# Tuning a minibinder against an Arcticibacter thioredoxin-like protein

Target, a thioredoxin-like protein from Arcticibacter (possibly one domain of it): MFKRIKMGFKYTHSLIDQGFTYAAYRKKIADQLAEQDSAQESVRKLLKYTDKNEVRMASIDKSLNLIPEVQHTFGNAKPVTWLVLTEGWCGDAASSVPIIAAIAAQFPEKINLRFYFRDENPELMDAHLTNGGKSIPKLIVLDESLRFLASWGPRPQVLQDQMDIWKAEYENDFSGLIRRVNAWYDEDRGVSIQKEIANMMDDLSAGQQPV

Starting minibinder, 68 residues: MSFDDLSEDEFAIVAEFLRQYPDGSISRDVFNAAIEIAEKLGMDLEDFLDEFQRYLRRNGDLREYLDR

Structure prediction before any mutation:
Amino acid sequence: MFKRIKMGFKYTHSLIDQGFTYAAYRKKIADQLAEQDSAQESVRKLLKYTDKNEVRMASIDKSLNLIPEVQHTFGNAKPVTWLVLTEGWCGDAASSVPIIAAIAAQFPEKINLRFYFRDENPELMDAHLTNGGKSIPKLIVLDESLRFLASWGPRPQVLQDQMDIWKAEYENDFSGLIRRVNAWYDEDRGVSIQKEIANMMDDLSAGQQPV
Amino acid sequence: MSFDDLSEDEFAIVAEFLRQYPDGSISRDVFNAAIEIAEKLGMDLEDFLDEFQRYLRRNGDLREYLDR
Repeated sequence: MFKRIKMGFKYTHSLIDQGFTYAAYRKKIADQLAEQDSAQESVRKLLKYTDKNEVRMASIDKSLNLIPEVQHTFGNAKPVTWLVLTEGWCGDAASSVPIIAAIAAQFPEKINLRFYFRDENPELMDAHLTNGGKSIPKLIVLDESLRFLASWGPRPQVLQDQMDIWKAEYENDFSGLIRRVNAWYDEDRGVSIQKEIANMMDDLSAGQQPV
Repeated sequence: MSFDDLSEDEFAIVAEFLRQYPDGSISRDVFNAAIEIAEKLGMDLEDFLDEFQRYLRRNGDLREYLDR
């Protein structure tokens, strides 16, 4: 009996080449903010959130410390390609994207990192739904042959577990919920994001033992 | 301008924003529309969402209907 191969999204070298480096992604956002007077109205409404997120990303770029687990994980890892679905107006992305970029920058011979705007890449996003939703940020990990290995996102699982509790507690206080989430990221200082990504990569190394 | 002046479609958009936020899946269109609705009432989005939730609480049957 012939075993049916699961049909999935195909990752091509062209897709990888179309992705932004971190510097190019950040420049694209900065250009959007610098050109806001000429922006379409639908883009202009979101630029105030993009501006707040730019401040947060710049702060993380300056202050982030990589944890020892990251050094141990990537010291012996096989090369991978990382694709990140994101948007400049997404608060969770602002708290995760600079951390993902800092990890990749420490291991440039191991991690080929590319960024994609969710709204410009609907087929890629549709291949990486979270519980049926187009949740971002989404980190997609590919092997050397561009085959899918794993994904992470949109939030650290420890925060997502808290969101399930907090949405009930803050049912009538949405601004309080936003403040609680932002405070959580500030107090965590990128540790949970790094631990979860490092653990994911460790699990992949264990599963990728030589044939 | 008051919450009583919002259409069923506008209520549904704001309810959708509140459903999408915990999942991290807010669409650009829903986000823009929620901002625009808040602006009609002269409010920023966060203040609008807090008052919308209070309005729904005072009108419990309406909230249950919109949450379907």

The binder's helix 1 rested against target Phe174 and its hydrophobic neighbours, and the following loop ran along target Gly133 to Ile136. Helix 2 faced target Leu46, Tyr49 and Trp89, beside the acidic Glu87 and Asp119. Helices 3 and 4 met the target stretch from Glu171 to Ser175.

All structures and outcomes here came from computation, not from experiment. Mutations always refer to the binder, and each trial was made from and compared with the incumbent, the best design up to that point.

## Helices 2 and 3

Trial 1 changed arginine 28 to glutamate, phenylalanine 31 to leucine and isoleucine 35 to leucine. Arg28 had formed salt bridges with target Glu87 and Asp119, Phe31 had touched target Leu46, Tyr49 and Trp89, and Ile35 target Lys45 and Tyr49. The set was expected to weaken the complex greatly. Glu28 sat near target Asp119, and neither leucine reached target Tyr49, suggesting both charge repulsion and poorer packing.

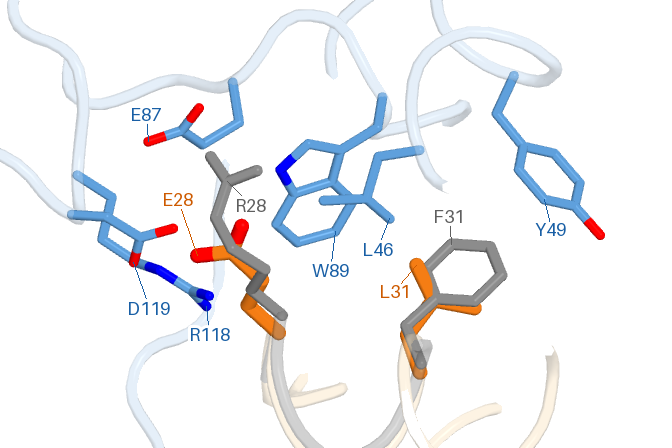
Arginine 28 to glutamate and phenylalanine 31 to leucine near target Tyr49, Trp89 and Asp119, with old side chains gray, new ones orange and target residues blue. In every panel, a dashed line is a polar contact in that particular model; some don't hold up in repeat predictions, and the text doesn't count them.

Trial 2 took arginine 28 to phenylalanine, aspartate 50 to alanine and glutamine 53 to asparagine. Asp50 had hydrogen-bonded to target Phe174 and Ser175, and Gln53 to the backbone of target Glu171 and Phe174. With these mutations, predicted affinity fell sharply. The binder could not be placed reliably, so the loss of polar anchors on both helices was only a plausible cause.

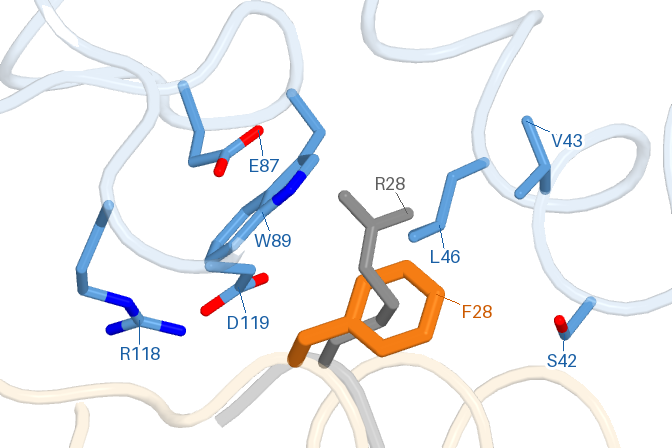
Arginine 28 to phenylalanine, with target Glu87, Trp89 and Asp119.

Trial 3 combined arginine 28 to proline and glutamine 53 to leucine with glutamate 51 to aspartate, at a position without steady contact. For modelled binding, this was very detrimental. Pro28 touched target Trp89 and Asp119 without salt bridges, and Leu53 offered packing in place of hydrogen bonds. Those polar losses probably mattered.

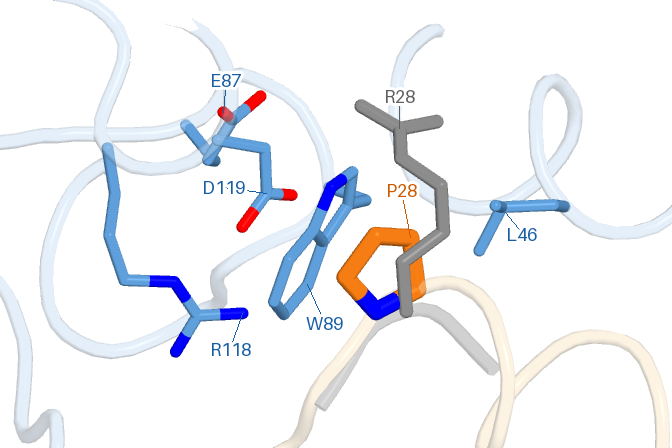
Arginine 28 to proline, with target Glu87, Trp89 and Asp119.

Trial 4 returned to the salt-bridging and hydrogen-bonding positions with arginine 28 to leucine, aspartate 50 to asparagine and glutamine 53 to leucine. A weaker complex was predicted. Asn50 kept the aspartate's hydrogen bonds and Leu28 leaned on target Leu46, which may have cushioned the loss of the arginine and glutamine bonds.

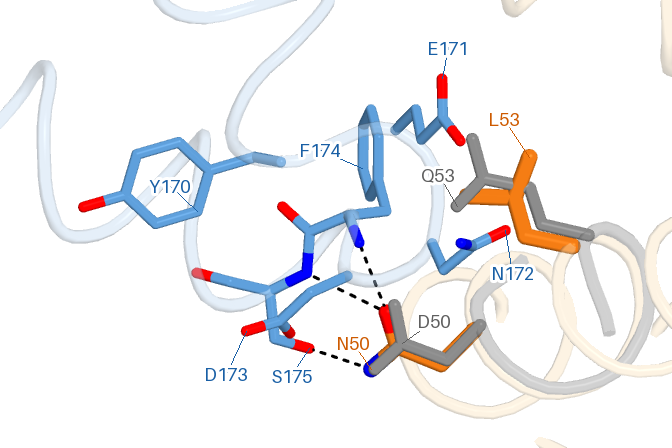
Aspartate 50 to asparagine and glutamine 53 to leucine, along target Glu171 to Ser175.

## Around target Ser42 and Lys45

Trial 5 changed phenylalanine 17 to arginine, asparagine 32 to phenylalanine and arginine 63 to lysine. The originals had, respectively, touched target Phe174, hydrogen-bonded to the backbone of target Ser42 and paired with target Glu171. Computed affinity dropped steeply. No dependable pose emerged to explain it, though a charge beside a hydrophobic patch or a ring at a small polar site could each be costly.

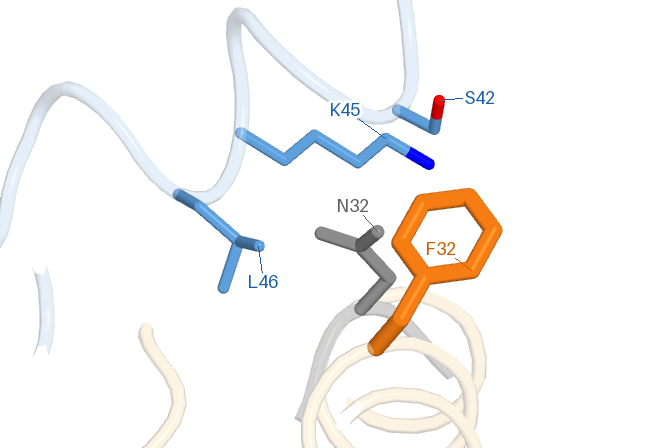
Asparagine 32 to phenylalanine, with target Ser42, Lys45 and Leu46.

Trial 6 took isoleucine 26 to tryptophan, glutamate 36 to glutamine and glutamate 39 to tyrosine. Ile26 had bonded through its backbone to target Arg118, while Glu36 grazed target Lys45 and Glu39 formed a salt bridge with it. As far as predicted binding went, the set was highly detrimental. Trp26 reached target Trp89 and Cys90, but Tyr39 merely lay against the lysine, Arg28 lost target Glu87, and Asn32 lost target Ser42. The added bulk may have displaced helix 2.

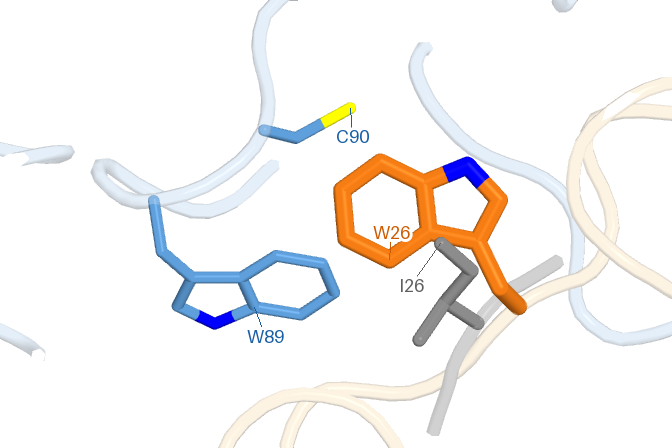
Isoleucine 26 to tryptophan, with target Trp89 and Cys90.

## The Glu171 edge and the helix 2 face

Trial 7 changed arginine 57 to histidine, leucine 62 to tyrosine and arginine 63 to aspartate. Arg57 had touched target Asn172, Leu62 had no steady partner, and Arg63 had paired with target Glu171. These mutations were expected to strengthen the complex, and all three entered the incumbent. His57 hydrogen-bonded to target Glu171, and both it and Tyr62 packed against that residue, which apparently outweighed the lost salt bridge.

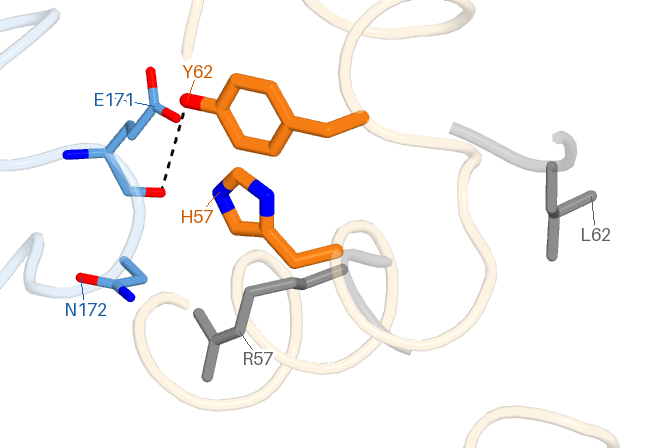
Arginine 57 to histidine and leucine 62 to tyrosine, with target Glu171 and Asn172.

Trial 8 took arginine 28 to lysine, aspartate 44 to threonine and glutamine 53 to phenylalanine. In the incumbent, Asp44 paired with target Lys48, while Arg28 and Gln53 held their earlier polar contacts. Predicted affinity fell a long way, and the binding geometry was uncertain. Keeping a positive charge at position 28 was not enough in this company, though the other mutations could have been responsible.

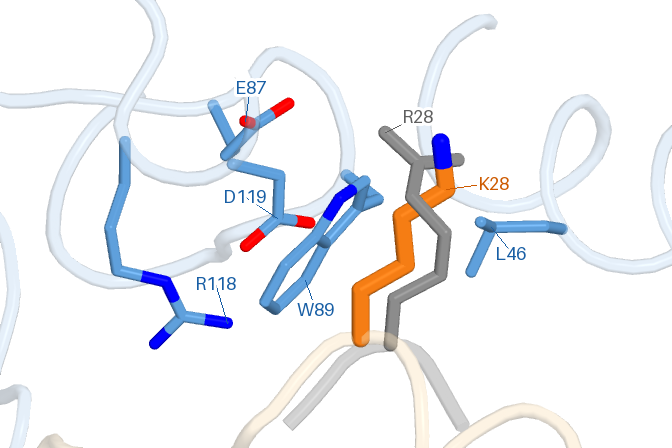
Arginine 28 to lysine, with target Glu87, Trp89 and Asp119.

Trial 9 changed proline 22 to alanine, serine 27 to isoleucine and phenylalanine 31 to methionine. Pro22 had contacted target Arg155, Gln160 and Lys167, Ser27 had brushed target Trp89 and Arg118, and Phe31 had occupied its hydrophobic patch. For computed binding, the combination was very harmful. All three positions kept their partners, although Gln53 lost its bond to target Phe174. The contacts did little to explain so large a drop.

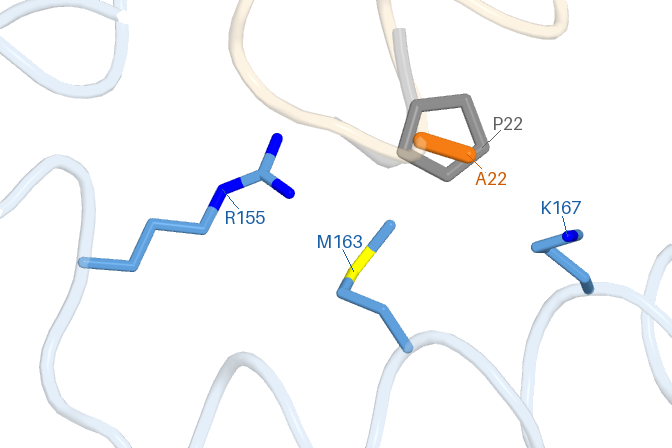
Proline 22 to alanine, with target Arg155, Met163 and Lys167.

Trial 10 took phenylalanine 31 to tyrosine, glutamate 36 to glutamine and tyrosine 62 to glutamate. Phe31 had sat in the same patch, Glu36 had no steady contact, and Tyr62 had rested on target Glu171. A much weaker complex was predicted, with no trustworthy pose. A hydroxyl in the hydrophobic patch and an acid beside target Glu171 were both possible liabilities.

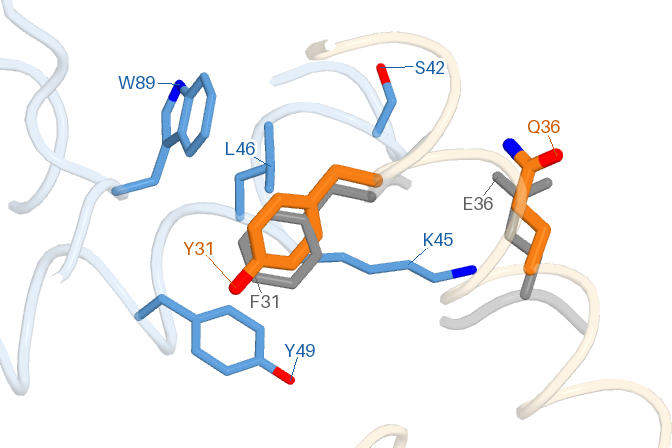
Phenylalanine 31 to tyrosine and glutamate 36 to glutamine, with target Lys45, Leu46, Tyr49 and Trp89.

Trial 11 changed arginine 28 to asparagine, phenylalanine 31 to proline and glutamine 53 to aspartate. The originals had engaged the target's acidic pair, its Leu46 patch and its backbone near Glu171. Modelled affinity plunged. The binder's placement was unresolved, but a proline within helix 2 could have distorted it, on top of removing those side chains.

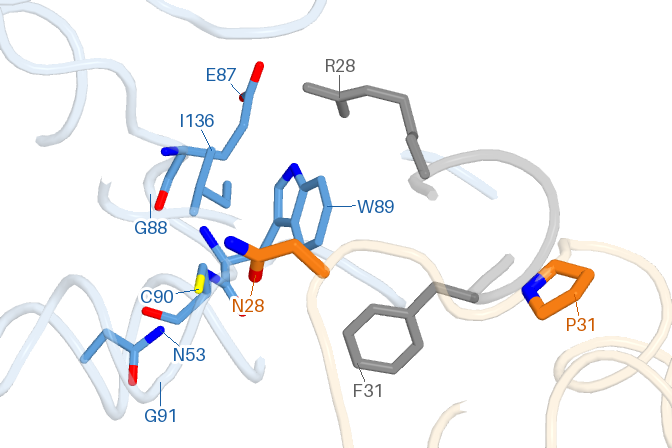
Arginine 28 to asparagine and phenylalanine 31 to proline, laid onto the earlier design's pose near target Glu87, Trp89 and Ile136.

Trial 12 took alanine 12 to glutamate, leucine 66 to isoleucine and aspartate 67 to asparagine. None had touched the target steadily. For predicted binding, the set was beneficial, and it was carried forward into the incumbent. Asn67 only skimmed target Glu171, His57 shifted its hydrogen bond to that residue's backbone, and Gln53 gained one to the backbone of target Asp173. The benefit was probably indirect, perhaps a better seating of helix 3.

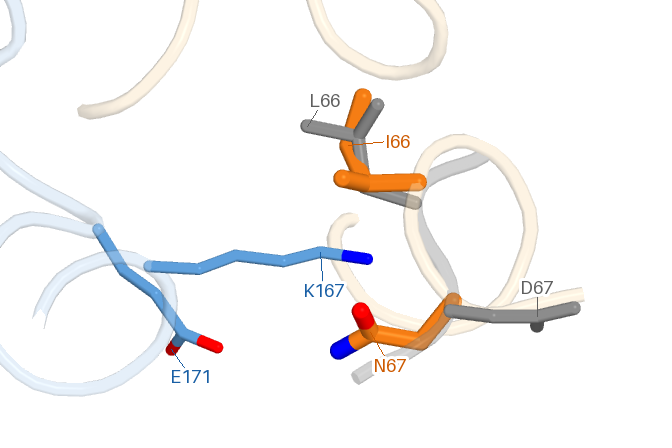
Aspartate 67 to asparagine and leucine 66 to isoleucine, with target Lys167 and Glu171.

## The binder's central loop and its flanking helices

Trial 13 changed glycine 24 to tyrosine, isoleucine 35 to tyrosine and glutamine 53 to lysine. Gly24 had bonded backbone to backbone with target Ile136, Ile35 had touched target Lys45, and Gln53 had bonded to target Glu171, Asp173 and Phe174. The complex was expected to weaken severely. Tyr24 lay along target Trp89 to Asp92 without the Ile136 bond, Lys53 held only target Glu171, and helix 1 lost contacts. The loop probably had no room for a ring without shifting.

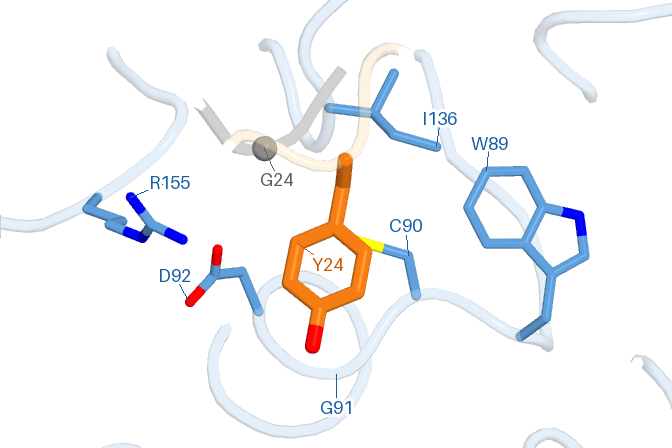
Glycine 24 to tyrosine, with target Trp89 to Asp92 and Ile136.

Trial 14 took aspartate 23 to leucine, serine 25 to asparagine and arginine 54 to threonine. The first two had contacted the target's Gly133 to Ser135 stretch, and Arg54 had bonded to the backbone of target Asn172. Predicted affinity fell. Leu23 and Asn25 kept the same partners, but the shorter Thr54 lost the hydrogen bond, a possible cause.

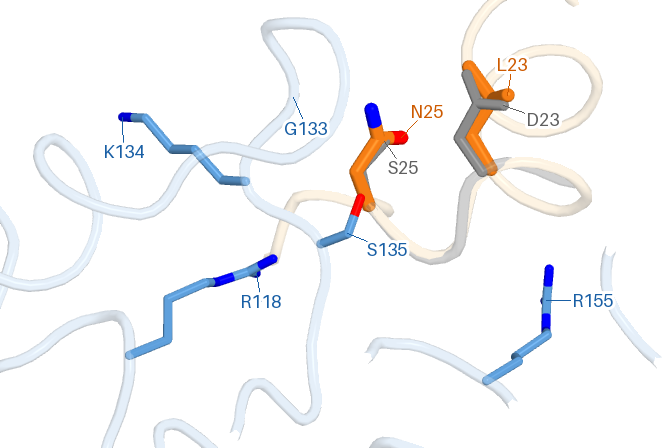
Serine 25 to asparagine and aspartate 23 to leucine, with target Gly133, Lys134 and Ser135.

Trial 15 changed tyrosine 21 to phenylalanine, asparagine 32 to glutamate and histidine 57 to asparagine. Tyr21 had nestled among target Met163, Phe174, Leu177 and Ile178, while Asn32 and His57 bonded to the backbones of target Ser42 and Glu171. For modelled binding, this was detrimental. Phe21 kept the tyrosine's contacts and Asn57 added a bond to target Asn172. The likelier costs were Glu32, whose side chain could not donate a bond to target Ser42, and Gln53 losing its bond to target Glu171.

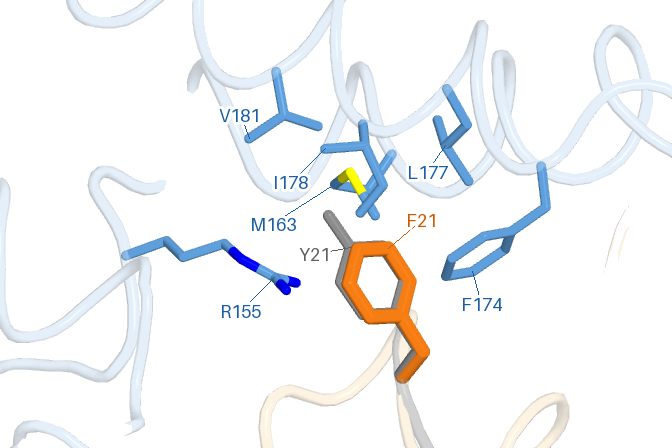
Tyrosine 21 to phenylalanine, with target Met163, Phe174, Leu177 and Ile178.

Trial 16 took isoleucine 26 to valine, arginine 28 to asparagine and glutamate 46 to arginine. Ile26 had bonded to target Arg118, Arg28 to the acidic pair, and Glu46 had lightly touched target Ser175 and Ile178. A far weaker complex was expected. Val26 kept its backbone bond, Asn28 hydrogen-bonded to target Trp89, and Arg46 met target Phe174 and Ile178. These contacts seemingly could not replace the salt bridges.

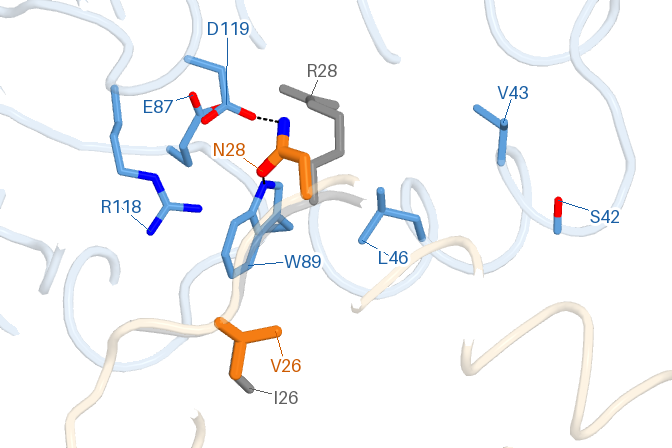
Arginine 28 to asparagine and isoleucine 26 to valine, with target Glu87, Trp89, Arg118 and Asp119.

Trial 17 changed arginine 28 to tyrosine, phenylalanine 31 to methionine and glutamate 36 to isoleucine. Alongside the familiar contacts of Arg28 and Phe31, Glu36 paired with target Lys45 in this incumbent. Computed affinity fell heavily. Tyr28 touched target Leu46 and Trp89, Met31 missed that tryptophan, and Ile36 met target Ser42. Trading salt bridges for packing probably suited this charged surface poorly.

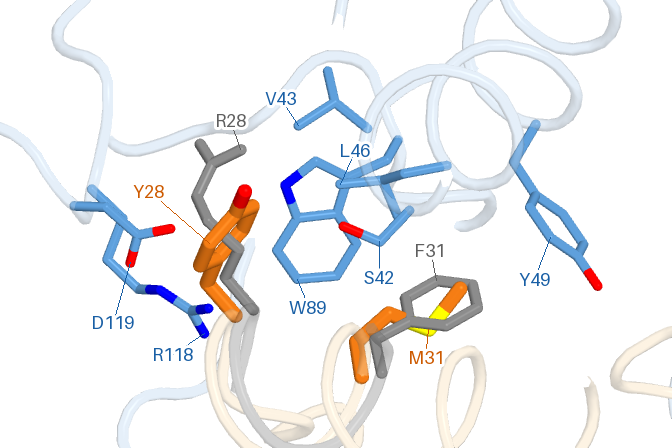
Arginine 28 to tyrosine and phenylalanine 31 to methionine, with target Leu46, Tyr49, Trp89 and Asp119.

Trial 18 took tyrosine 21 to histidine, serine 27 to tryptophan and phenylalanine 31 to methionine. Tyr21 and Phe31 had filled their hydrophobic sites, while Ser27 made only glancing contact. The effect on predicted binding was strongly detrimental. Trp27 reached target Lys134 and Met31 kept its partners, but His21 lost target Met163 and Leu177, and helix 3 shed hydrogen bonds. The smaller, more polar histidine may have filled its site less well.

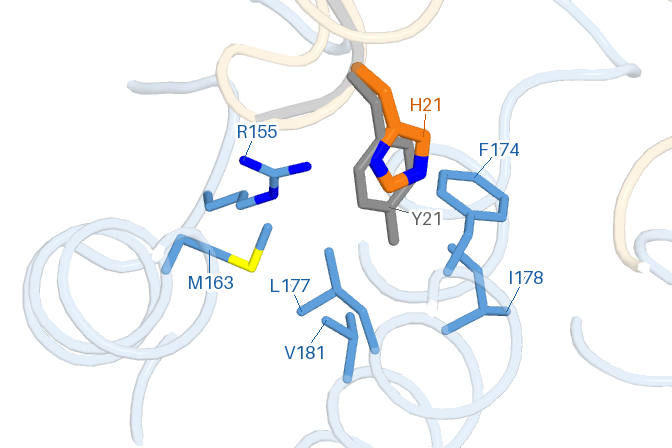
Tyrosine 21 to histidine, with target Met163, Phe174, Leu177 and Ile178.

## The interface as a whole

The best design came from trial 12 and carried Glu12, His57, Tyr62, Asp63, Ile66 and Asn67. It was predicted to bind far better than the start, with a confidently modelled interface.

Its sequence: MSFDDLSEDEFEIVAEFLRQYPDGSISRDVFNAAIEIAEKLGMDLEDFLDEFQRYLHRNGDYDEYINR

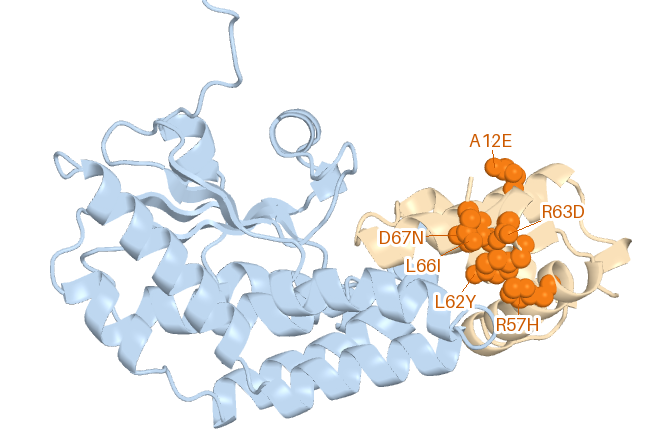
The final complex, with the target pale blue, the binder pale orange and side chains that differ from the start as orange spheres.

Since mutations always came in groups, lessons about single positions remained inferences. On binder helix 2, the predictions favored arginine at 28 for target Glu87 and Asp119, phenylalanine at 31 for target Leu46, Tyr49 and Trp89, and a small hydrogen-bond donor at 32 for target Ser42. They also favored a large aromatic ring at 21 beside target Phe174, and glycine at 24, where the loop met the backbone of target Ile136.

Along target Glu171 to Ser175, the favored binder offered hydrogen-bonding side chains at 50, 53, 54 and 57, plus tyrosine at 62. Both improvements came with new contacts on this edge. The predictions argued against swapping polar anchors for hydrophobic residues, placing an acid next to target Asp119, or crowding the central loop with large rings.